Mutating a minibinder against pyridoxal kinase

The target is pyridoxal kinase from Lachnoclostridium.

Target sequence: MTENLGQENMKKRQKRIAVINDLACYGRCALAVSIPIISAMGIECSPIPTVVLSTNGAFEGVVSRDMASFQDEAFNHFHTLDINFDGASSGFHNNIDQLQATENFFKSLRNADKQTFIFVDPIMGDHGKLYSVSTEEVCVGYQRLLSYADVATPNLTECCRLLELPYPKETPTQEELSLMLQKLHELGPKYIVITGLDYGDQIGNMVSDGKNTELIMTPRIGKERSGTGDVFMSVLAGSMVCGATFKEAVKKSVEFLSKALTVTQEYDIPSRNGVCFELCLKDL

Starting minibinder: MSEKVKAIVDFFFGILLQGPLTKEEDEEIRELWLSLSEEEKKEVIEEILEERRRRGKDPLKEQVESFFKGLAKGEDATRLLFMLMLGIKPR

Computed backbone of the complex, before any changes:
């Protein structure tokens, strides 16, 4: 019998996640949230900006620089260097060229020998309204990304757009949510969480793995804030890439976000300034 | 196509991508529908079915007809359409 002494043969391999999202220079969203969270989880974060923004979208007069051609060039360069990823996460795109670049990357990941876990947040709207940049071709572009996804994190507005349903006045019943999930799974994702369902002083996240569903209810903490979806996805993607089940990863996302929101209340900052997740990074 | 017919057809397709109607908006559309002649009502339905066909979709004739029946009875238009398009038959 031989016993491993913890030598070089027992070296762990660090996970790597490509994160495709906007880079906002101010206002705690997208890459500015994902880079520190994923890094705090012990995962190498490879950020690929879709668009560089001076601030998040809650501020007036945002300056932007489109990065679609950069996305294509960066993805091609990764290929020439044989750079591989354990996960790939996508978020905000403000035009179809950016979505096409991301889709080309996902297609290449699916053609590679190694499996990459793909996470898509189909950011098209909220509160029953599509964003001004969410044109028909942009929404179709997000739907195409879902066909490559292992995981999708749509809110109710995005579910309704993807399924061509009107946005309801009241949160759908659990039976209605289950029917929506069946149709959403047909779009491609194996795992879906419908995020941020409004239950008054509670928030629901409806989780599905295609066989079973579960509604996870948590207290609503404070006012609605920019960047909560980015915090949620970052923890979710990091957790799953490191071996958590989907349900475990959603629960960890909810728990971390709740802690961060609670801490943020102590600082009395504006909603558009986001979530003080930085103060909670050691809890990851 | 008359202004009234066009307004209801546009409403039907627009409601899919807008937030829920206010009570006032819901009543305005109901009143407009009830003001149509039987020929105009048939035209609305035919235009909706044809537009769904142009988009490569199942026309959903029974569901579209049931939607307008429910609308005339005072049912919530947004809720009714949500249920019909999700595949739940209205009462």
């Amino acid at each position: 019998m031989t016993e491993n002494l913890g030598q070089e043969n027992m070296k762990k391999r660090q996970k790597r996640i490509a994160v495709i999202n906007d880079l906002a220079c101010y206002g705690r969203c997208a890459l500015a949230v994902s880079i520190p969270i994923i890094s705090a989880m012990g995962i190498e974060c490879s950020p690929i900006p879709t668009v560089v923004l001076s601030t998040n979208g809650a501020f007036e007069g945002v300056v932007s620089r489109d990065m679609a051609s950069f996305q294509d060039e960066a993805f091609n360069h990764f290929h020439t260097l044989d750079i591989n990823f354990d996960g790939a996460s996508s978020g905000f795109h403000n035009n179809i060229d950016q979505l096409q670049a991301t889709e080309n990357f996902f297609k290449s990941l699916r053609n590679a020998d190694k499996q990459t876990f793909i996470f898509v947040d189909p950011i098209m709207g909220d509160h029953g309204k599509l964003y001004s940049v969410s044109t028909e071709e942009v929404c179709v572009g997000y739907q195409r990304l879902l066909s490559y996804a292992d995981v999708a994190t749509p809110n109710l507005t995005e579910c309704c757009r993807l399924l061509e349903l009107p946005y309801p006045k009241e949160t759908p019943t659990q039976e209605e949510l289950s029917l929506m999930l069946q149709k959403l799974h047909e779009l491609g994702p194996k795992y879906i969480v419908i995020t941020g369902l409004d239950y008054g002083d509670q928030i629901g996240n409806m989780v599905s793995d295609g066989k079973n569903t579960e509604l996870i209810m948590t207290p609503r903490i404070g006012k609605e804030r920019s960047g909560t979806g980015d915090v949620f996805m970052s923890v979710l993607a990091g957790s799953m890439v490191c071996g958590a089940t989907f349900k475990e990863a959603v629960k960890k996302s909810v728990e971390f976000l709740s802690k961060a929101l609670t801490v943020t209340q102590e600082y009395d900052i504006p909603s558009r300034n986001g979530v003080c997740f930085e103060l909670c990074l050691k809890d990851l | 196509m008359s202004e009234k017919v066009k307004a209801i057809v546009d409403f039907f397709f627009g409601i899919l991508l807008q937030g829920p109607l206010t009570k006032e908006e819901d009543e305005e559309i109901r009143e407009l529908w009830l003001s149509l002649s039987e020929e105009e009502k048939k035209e609305v339905i035919e235009e909706i079915l044809e537009e769904r066909r142009r988009r490569g979709k199942d026309p959903l004739k029974e569901q579209v007809e049931s939607f307008f029946k429910g609308l005339a009875k005072g049912e919530d238009a947004t809720r009714l359409l949500f249920m019909l398009m999700l595949g739940i038959k209205p009462r």

All structures and binding outcomes here come from computation rather than measurement.

Round 1 makes the binder mutations G19A and F82Y. Our calculations indicate that the pair strongly disfavors complex formation relative to the starting design, which remains the incumbent. In the incumbent, loop residue G19 forms a backbone hydrogen bond with target G128, and F82 on helix 5 nestles among target L165, P166, P168, P172, E176 and M180. The mutant cannot be placed reliably, so its contacts are unknown. A tyrosine hydroxyl may suit that largely nonpolar pocket poorly, or alanine may strain the loop.

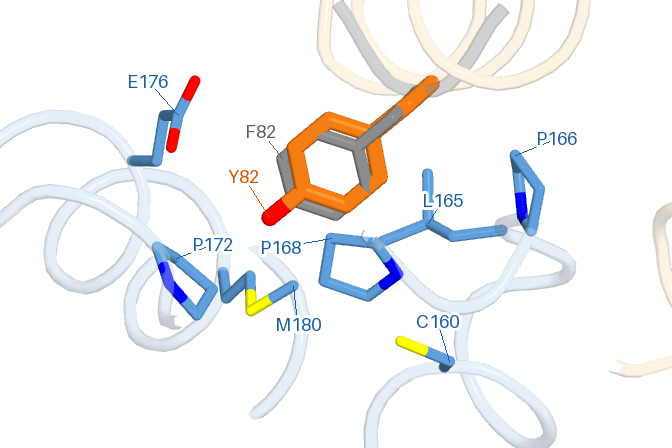
F82Y, with the old side chain in gray, the new one in orange, and target residues including L165, P166, P168 and M180 in blue. Throughout, dashed lines are the polar contacts of just the one model drawn; only those that persist from model to model count as bonds in the text.

Round 2 combines K57P and L81F. Scoring against the target places the pair far below the incumbent in predicted binding. Binder K57 reaches from a loop to form a salt bridge with target E164, while L81 on helix 5 rests on target P166. No trustworthy bound arrangement emerges for the mutant. Proline removes the charge and restricts the backbone, and phenylalanine may crowd the contact; either could be responsible.

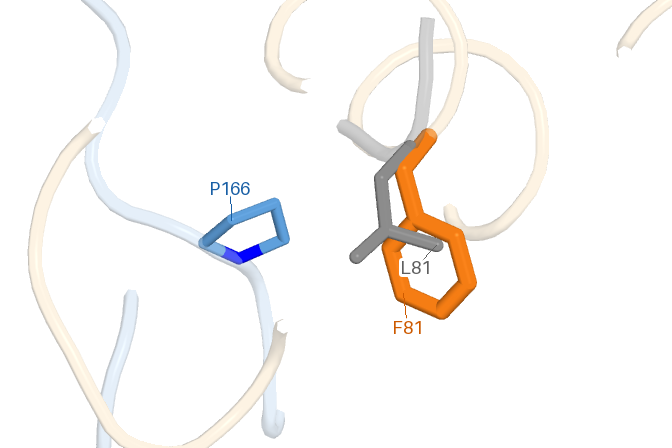
L81F beside target P166.

Round 3 tests F82M alone. Following this mutation, the complex shows impaired predicted binding. Methionine keeps contact with target P166, P168 and P172 but gives up L165, E176 and M180. A slender, flexible chain apparently cannot fill the pocket as the broad phenyl ring does, even though both are hydrophobic.

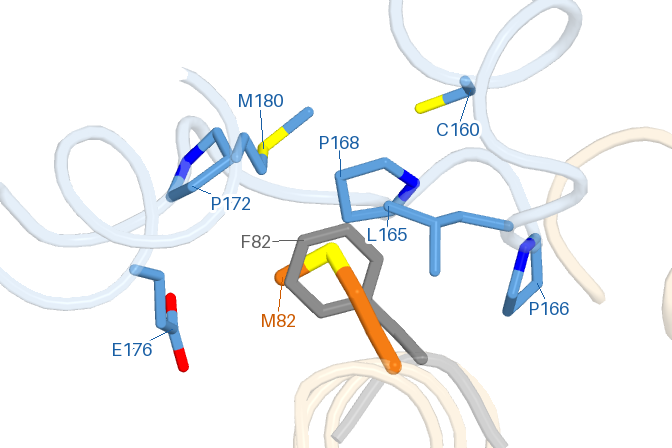
F82M among target residues including L165, P166, P168, P172 and M180.

Round 4 pairs L16M with F82V. Per the model, binding moves sharply downward relative to the incumbent. Binder L16, on helix 1, originally lies against target L165 and P166, which F82 also touches. The mutant has no dependable docked structure. Valine is probably too short to span the pocket, in keeping with the methionine result, although L16M may share the blame.

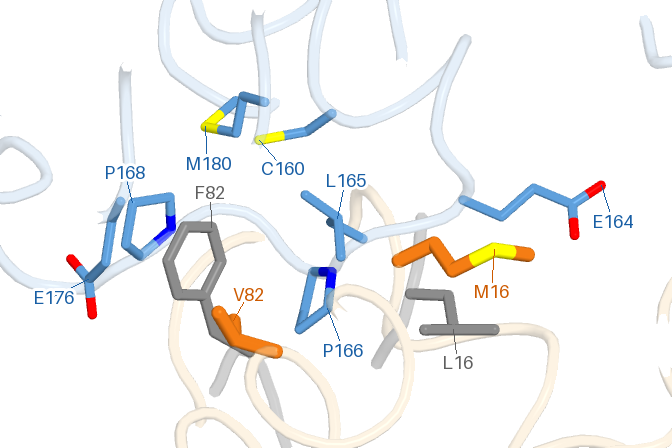
F82V and L16M with target residues including E164, L165, P166 and M180.

Round 5 introduces M85L on helix 5. Our calculations indicate that it is roughly neutral toward complex formation, and it is not kept. Methionine only grazes target E164 and L165, whereas leucine settles against L165. Elsewhere, the backbone hydrogen bond between binder G19 and target G128 disappears. The changes may cancel, or both may matter little.

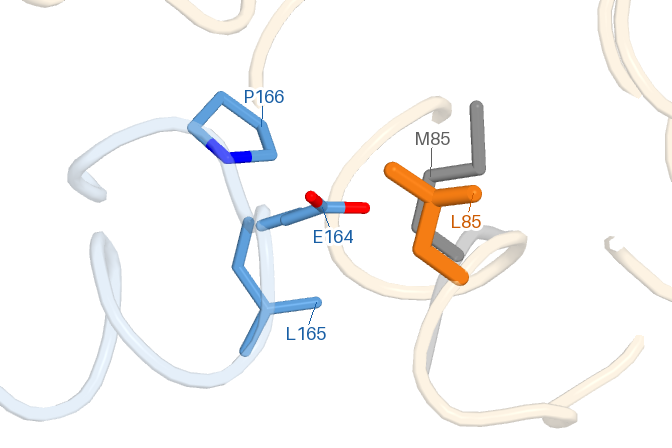
M85L near target E164, L165 and P166.

Round 6 combines R79Y and F82M. Scoring places the pair below the incumbent in modelled binding. On helix 5, the salt bridge from R79 to target E176 becomes a tyrosine hydrogen bond, and M82 again reaches only the target prolines. Binder M83 and R91 pick up target E176, through packing and a salt bridge respectively. However, binder L16 leaves target L165, binder L21 loses its backbone hydrogen bond to target K169, and binder L86 leaves target E176. Since F82M is unfavorable alone, the effect of the tyrosine is unclear.

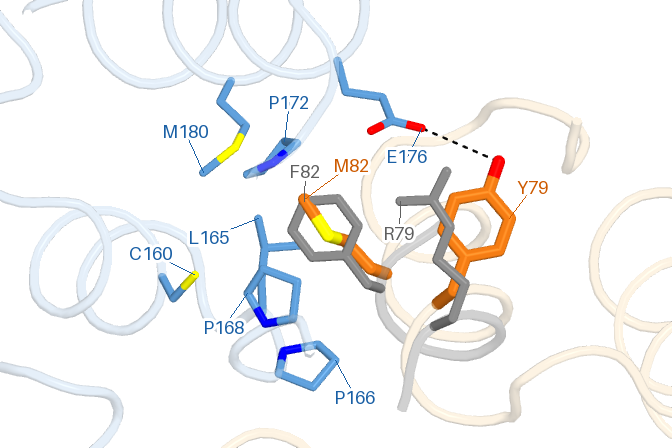
F82M and R79Y with target residues including P166, P168, P172 and E176.

Round 7 tests R79K. Following this mutation, the complex shows essentially unchanged predicted binding, and the incumbent stays. Lysine preserves the salt bridge with target E176, suggesting that either positive side chain can serve. The bond between binder G19 and target G128 is lost again, at no evident cost.

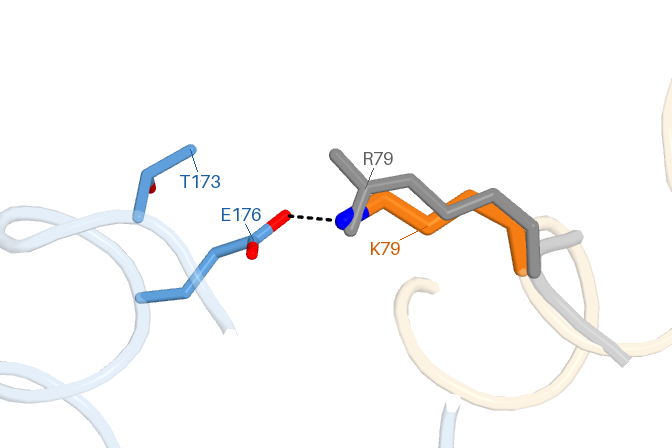
R79K beside target T173 and E176.

Round 8 introduces L16F. Per the model, binding moves neither up nor down to any clear degree, so leucine stays. The ring retains target L165 and P166 and extends to E164, while binder G19 loses its bond to target G128. Extra bulk here seems to buy little, perhaps because the added contact is with a charged residue that offers little hydrophobic surface.

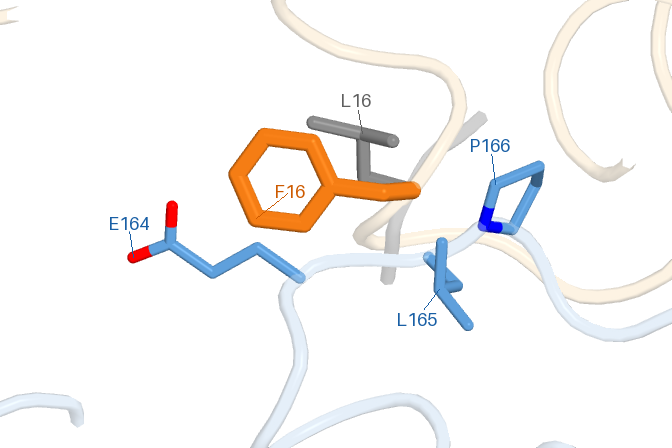
L16F alongside target E164, L165 and P166.

Round 9 makes M83L on helix 5. Our calculations indicate that it favors complex formation, and this design becomes the incumbent. Methionine only brushes target E176, but leucine sits firmly against it. The branched, less flexible side chain may fit the glutamate's aliphatic stem at a lower cost in lost motion. The gain comes despite the loss of the bond between binder G19 and target G128, which looks dispensable.

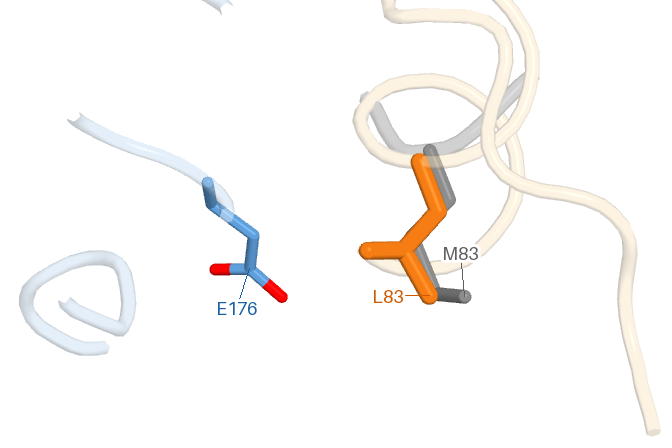
M83L next to target E176.

Round 10 tests L16V on the M83L background. Scoring places it about level with the incumbent in predicted binding, and it is not adopted. Leucine here touches target P166; valine touches target E164 instead, and binder M85 gains contact with target L165. With both smaller and larger hydrophobic residues tolerated, position 16 appears not to need a precise fit.

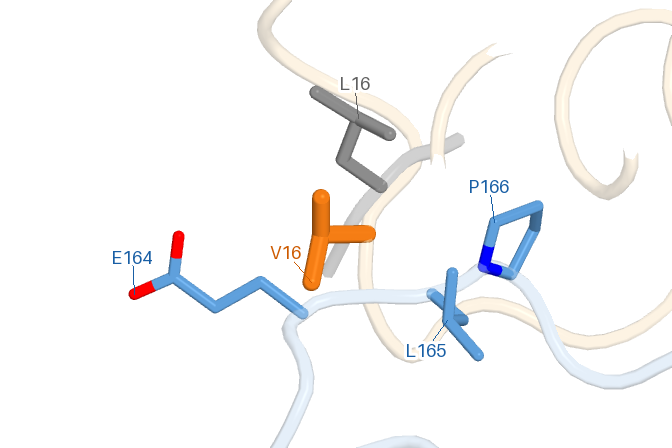
L16V with target E164, L165 and P166.

Round 11 introduces D76M in a binder loop. Following this mutation, the complex shows about the same computed binding, so aspartate stays. D76 forms a salt bridge with target K169 in the starting design but only skims it in the incumbent, and methionine makes no lasting target contact. That ion pair is probably too intermittent to contribute much.

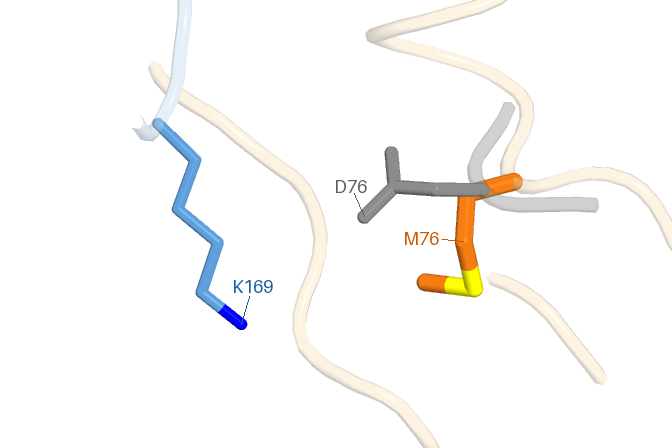
D76M near target K169.

Round 12 combines L21E and L86Q. Per the model, binding moves downward relative to the incumbent. In the binder loop, L21 has only a glancing contact with target K169, whereas E21 forms both a salt bridge and a backbone hydrogen bond with it. On helix 5, L86 lies across target L165, E176, L179, M180 and K183, of which glutamine retains only L165. A polar amide likely suits this greasy patch poorly, costing more than the new loop interactions return.

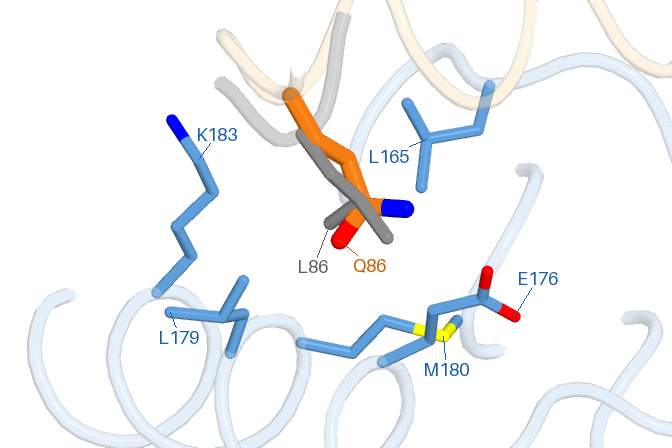
L86Q with target L165, E176, L179, M180 and K183.

Round 13 pairs R79P with F82W. Our calculations indicate that together they strongly disfavor complex formation. Proline abandons the salt bridge to target E176 and may distort helix 5. Tryptophan keeps most of the pocket contacts and adds a hydrogen bond to the backbone of target P166, but both it and binder L86 lose target E176. Binder M85 gains target L165. Withdrawal from the target glutamate plausibly contributes to the drop, though the two mutations cannot be separated.

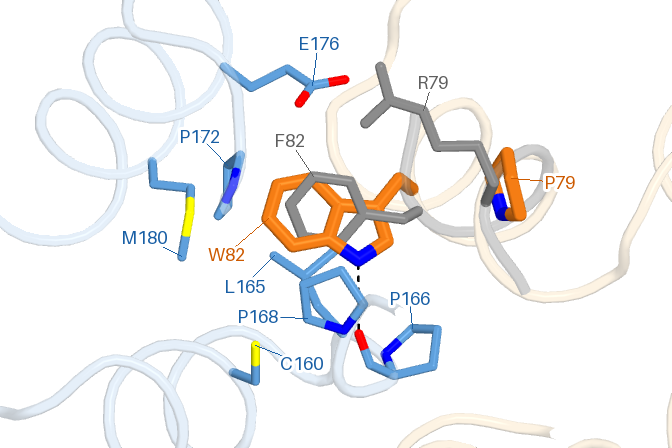
F82W and R79P among target residues including P166, P168, E176 and M180.

Round 14 combines R79I and L86M. Scoring places the pair below the incumbent in expected binding. Isoleucine cannot replace the arginine's salt bridge and makes no stable target contact. Methionine still covers target L165, L179, M180 and K183 but misses E176. Both mutations thus remove a contact with target E176, again suggesting that it matters, without showing which loss costs more.

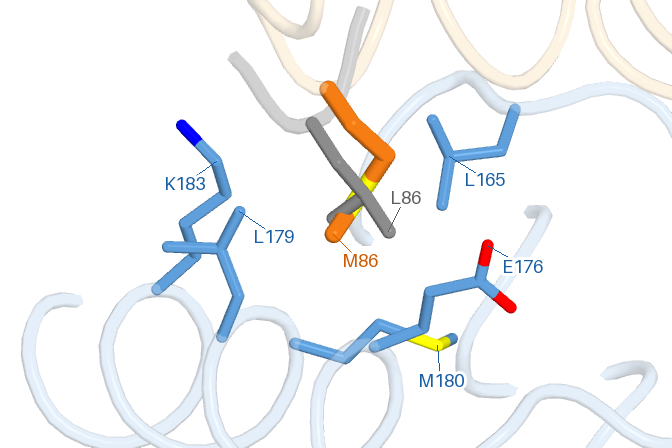
L86M with target L165, E176, L179, M180 and K183.

Round 15 makes I15E on helix 1. Following this mutation, the complex shows improved predicted binding, and I15E joins M83L in the incumbent. Isoleucine only grazes target P166, and glutamate has no persistent target contact. Nearby, binder Q18 gains a backbone-to-backbone hydrogen bond with target Y167, while binder T78 eases off target P166. The benefit therefore seems indirect: a side chain comfortable in water may let the end of helix 1 settle against the target loop.

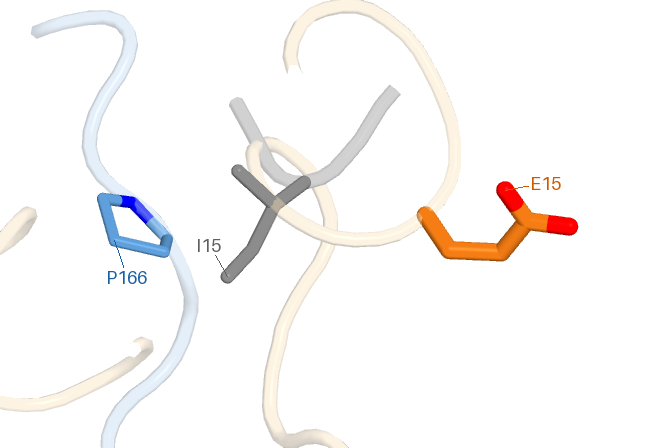
I15E near target P166.

Round 16 combines L49A on helix 3 with R91N at the binder's C terminus. Per the model, binding moves upward, and both mutations are carried into the incumbent. Neither position holds a steady contact with the target before or after. The contacts do not explain this gain, and neither mutation can be credited alone.

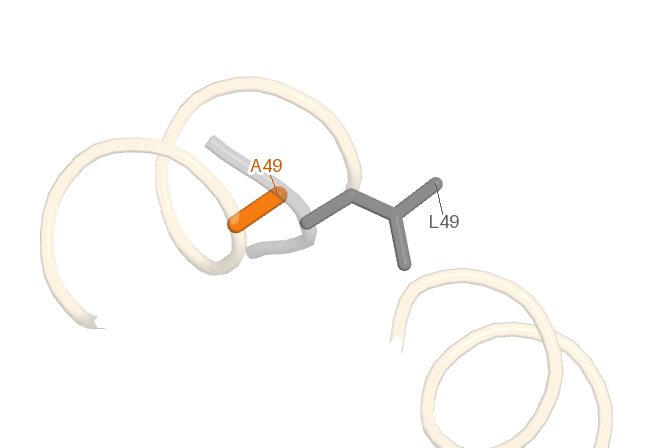
L49A, with no target residue close enough to be drawn.

Round 17 pairs T78G with L81F, both on helix 5. Our calculations indicate that they strongly disfavor complex formation, and the incumbent stands. T78 lightly touches target P166, Y167 and P168, while glycine only brushes P166. Phenylalanine rests on target P166 as leucine does, but the hydrogen bond between binder Q18 and target Y167 is lost. Glycine may loosen the helix, or the larger ring may displace the target loop. L81F also features in the large drop of round 2, which makes it suspect, though it is never tested alone.

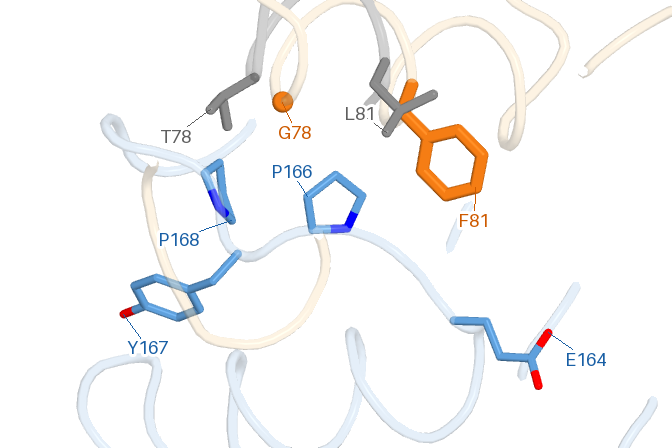
L81F and T78G with target E164, P166, Y167 and P168.

The best design overall is that of round 16, carrying I15E, L49A, M83L and R91N. Its predicted binding is far better than that of the starting design, and its interface is modelled with confidence.

Final sequence: MSEKVKAIVDFFFGELLQGPLTKEEDEEIRELWLSLSEEEKKEVIEEIAEERRRRGKDPLKEQVESFFKGLAKGEDATRLLFLLMLGIKPN

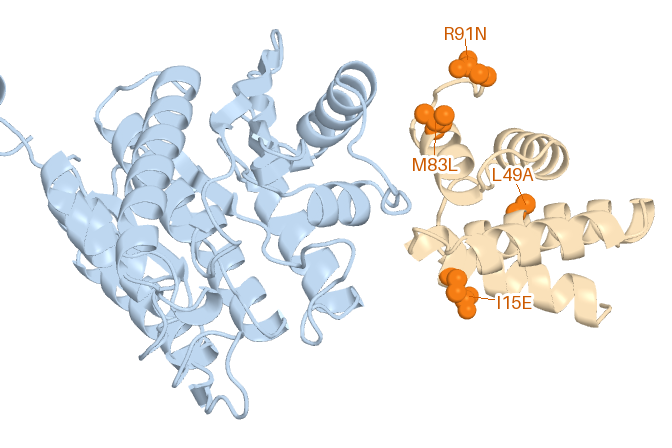
The whole final complex, with the target in pale blue, the binder in pale orange, and side chains that differ from the start as orange spheres.

Against this target, the predictions favor an interface carried by hydrophobic side chains on binder helix 5. Phenylalanine at 82 fills the pocket between the target's proline-rich loop and the helix bearing E176 and M180. Leucine at 86 covers the adjoining patch around target L179 and M180, leucine at 81 rests on target P166, and leucine at 83 meets target E176. A positive residue at 79, arginine or lysine, pairs with that same glutamate.

Around this core, the final model has binder K57 paired with target E164, binder Q18 bonded to the backbone of target Y167, binder P20 against target Y167 and K169, and binder I88 on target L179. Binder D76 also pairs with target K169 but appears replaceable, and positions 16 and 85 tolerate the hydrophobic swaps tested singly. Glutamate is favored over isoleucine at 15, and A49 and N91 are favored as a pair.

The predictions argue against trading the phenyl ring at 82 for methionine. On the less certain evidence of paired mutations, they also disfavor other replacements at 82, glutamine or methionine at 86, loss of the charge at 79, phenylalanine at 81, alanine at 19, proline at 57, and proline or glycine at the tested positions of helix 5. New polar contacts do not appear to make up for lost packing in the core.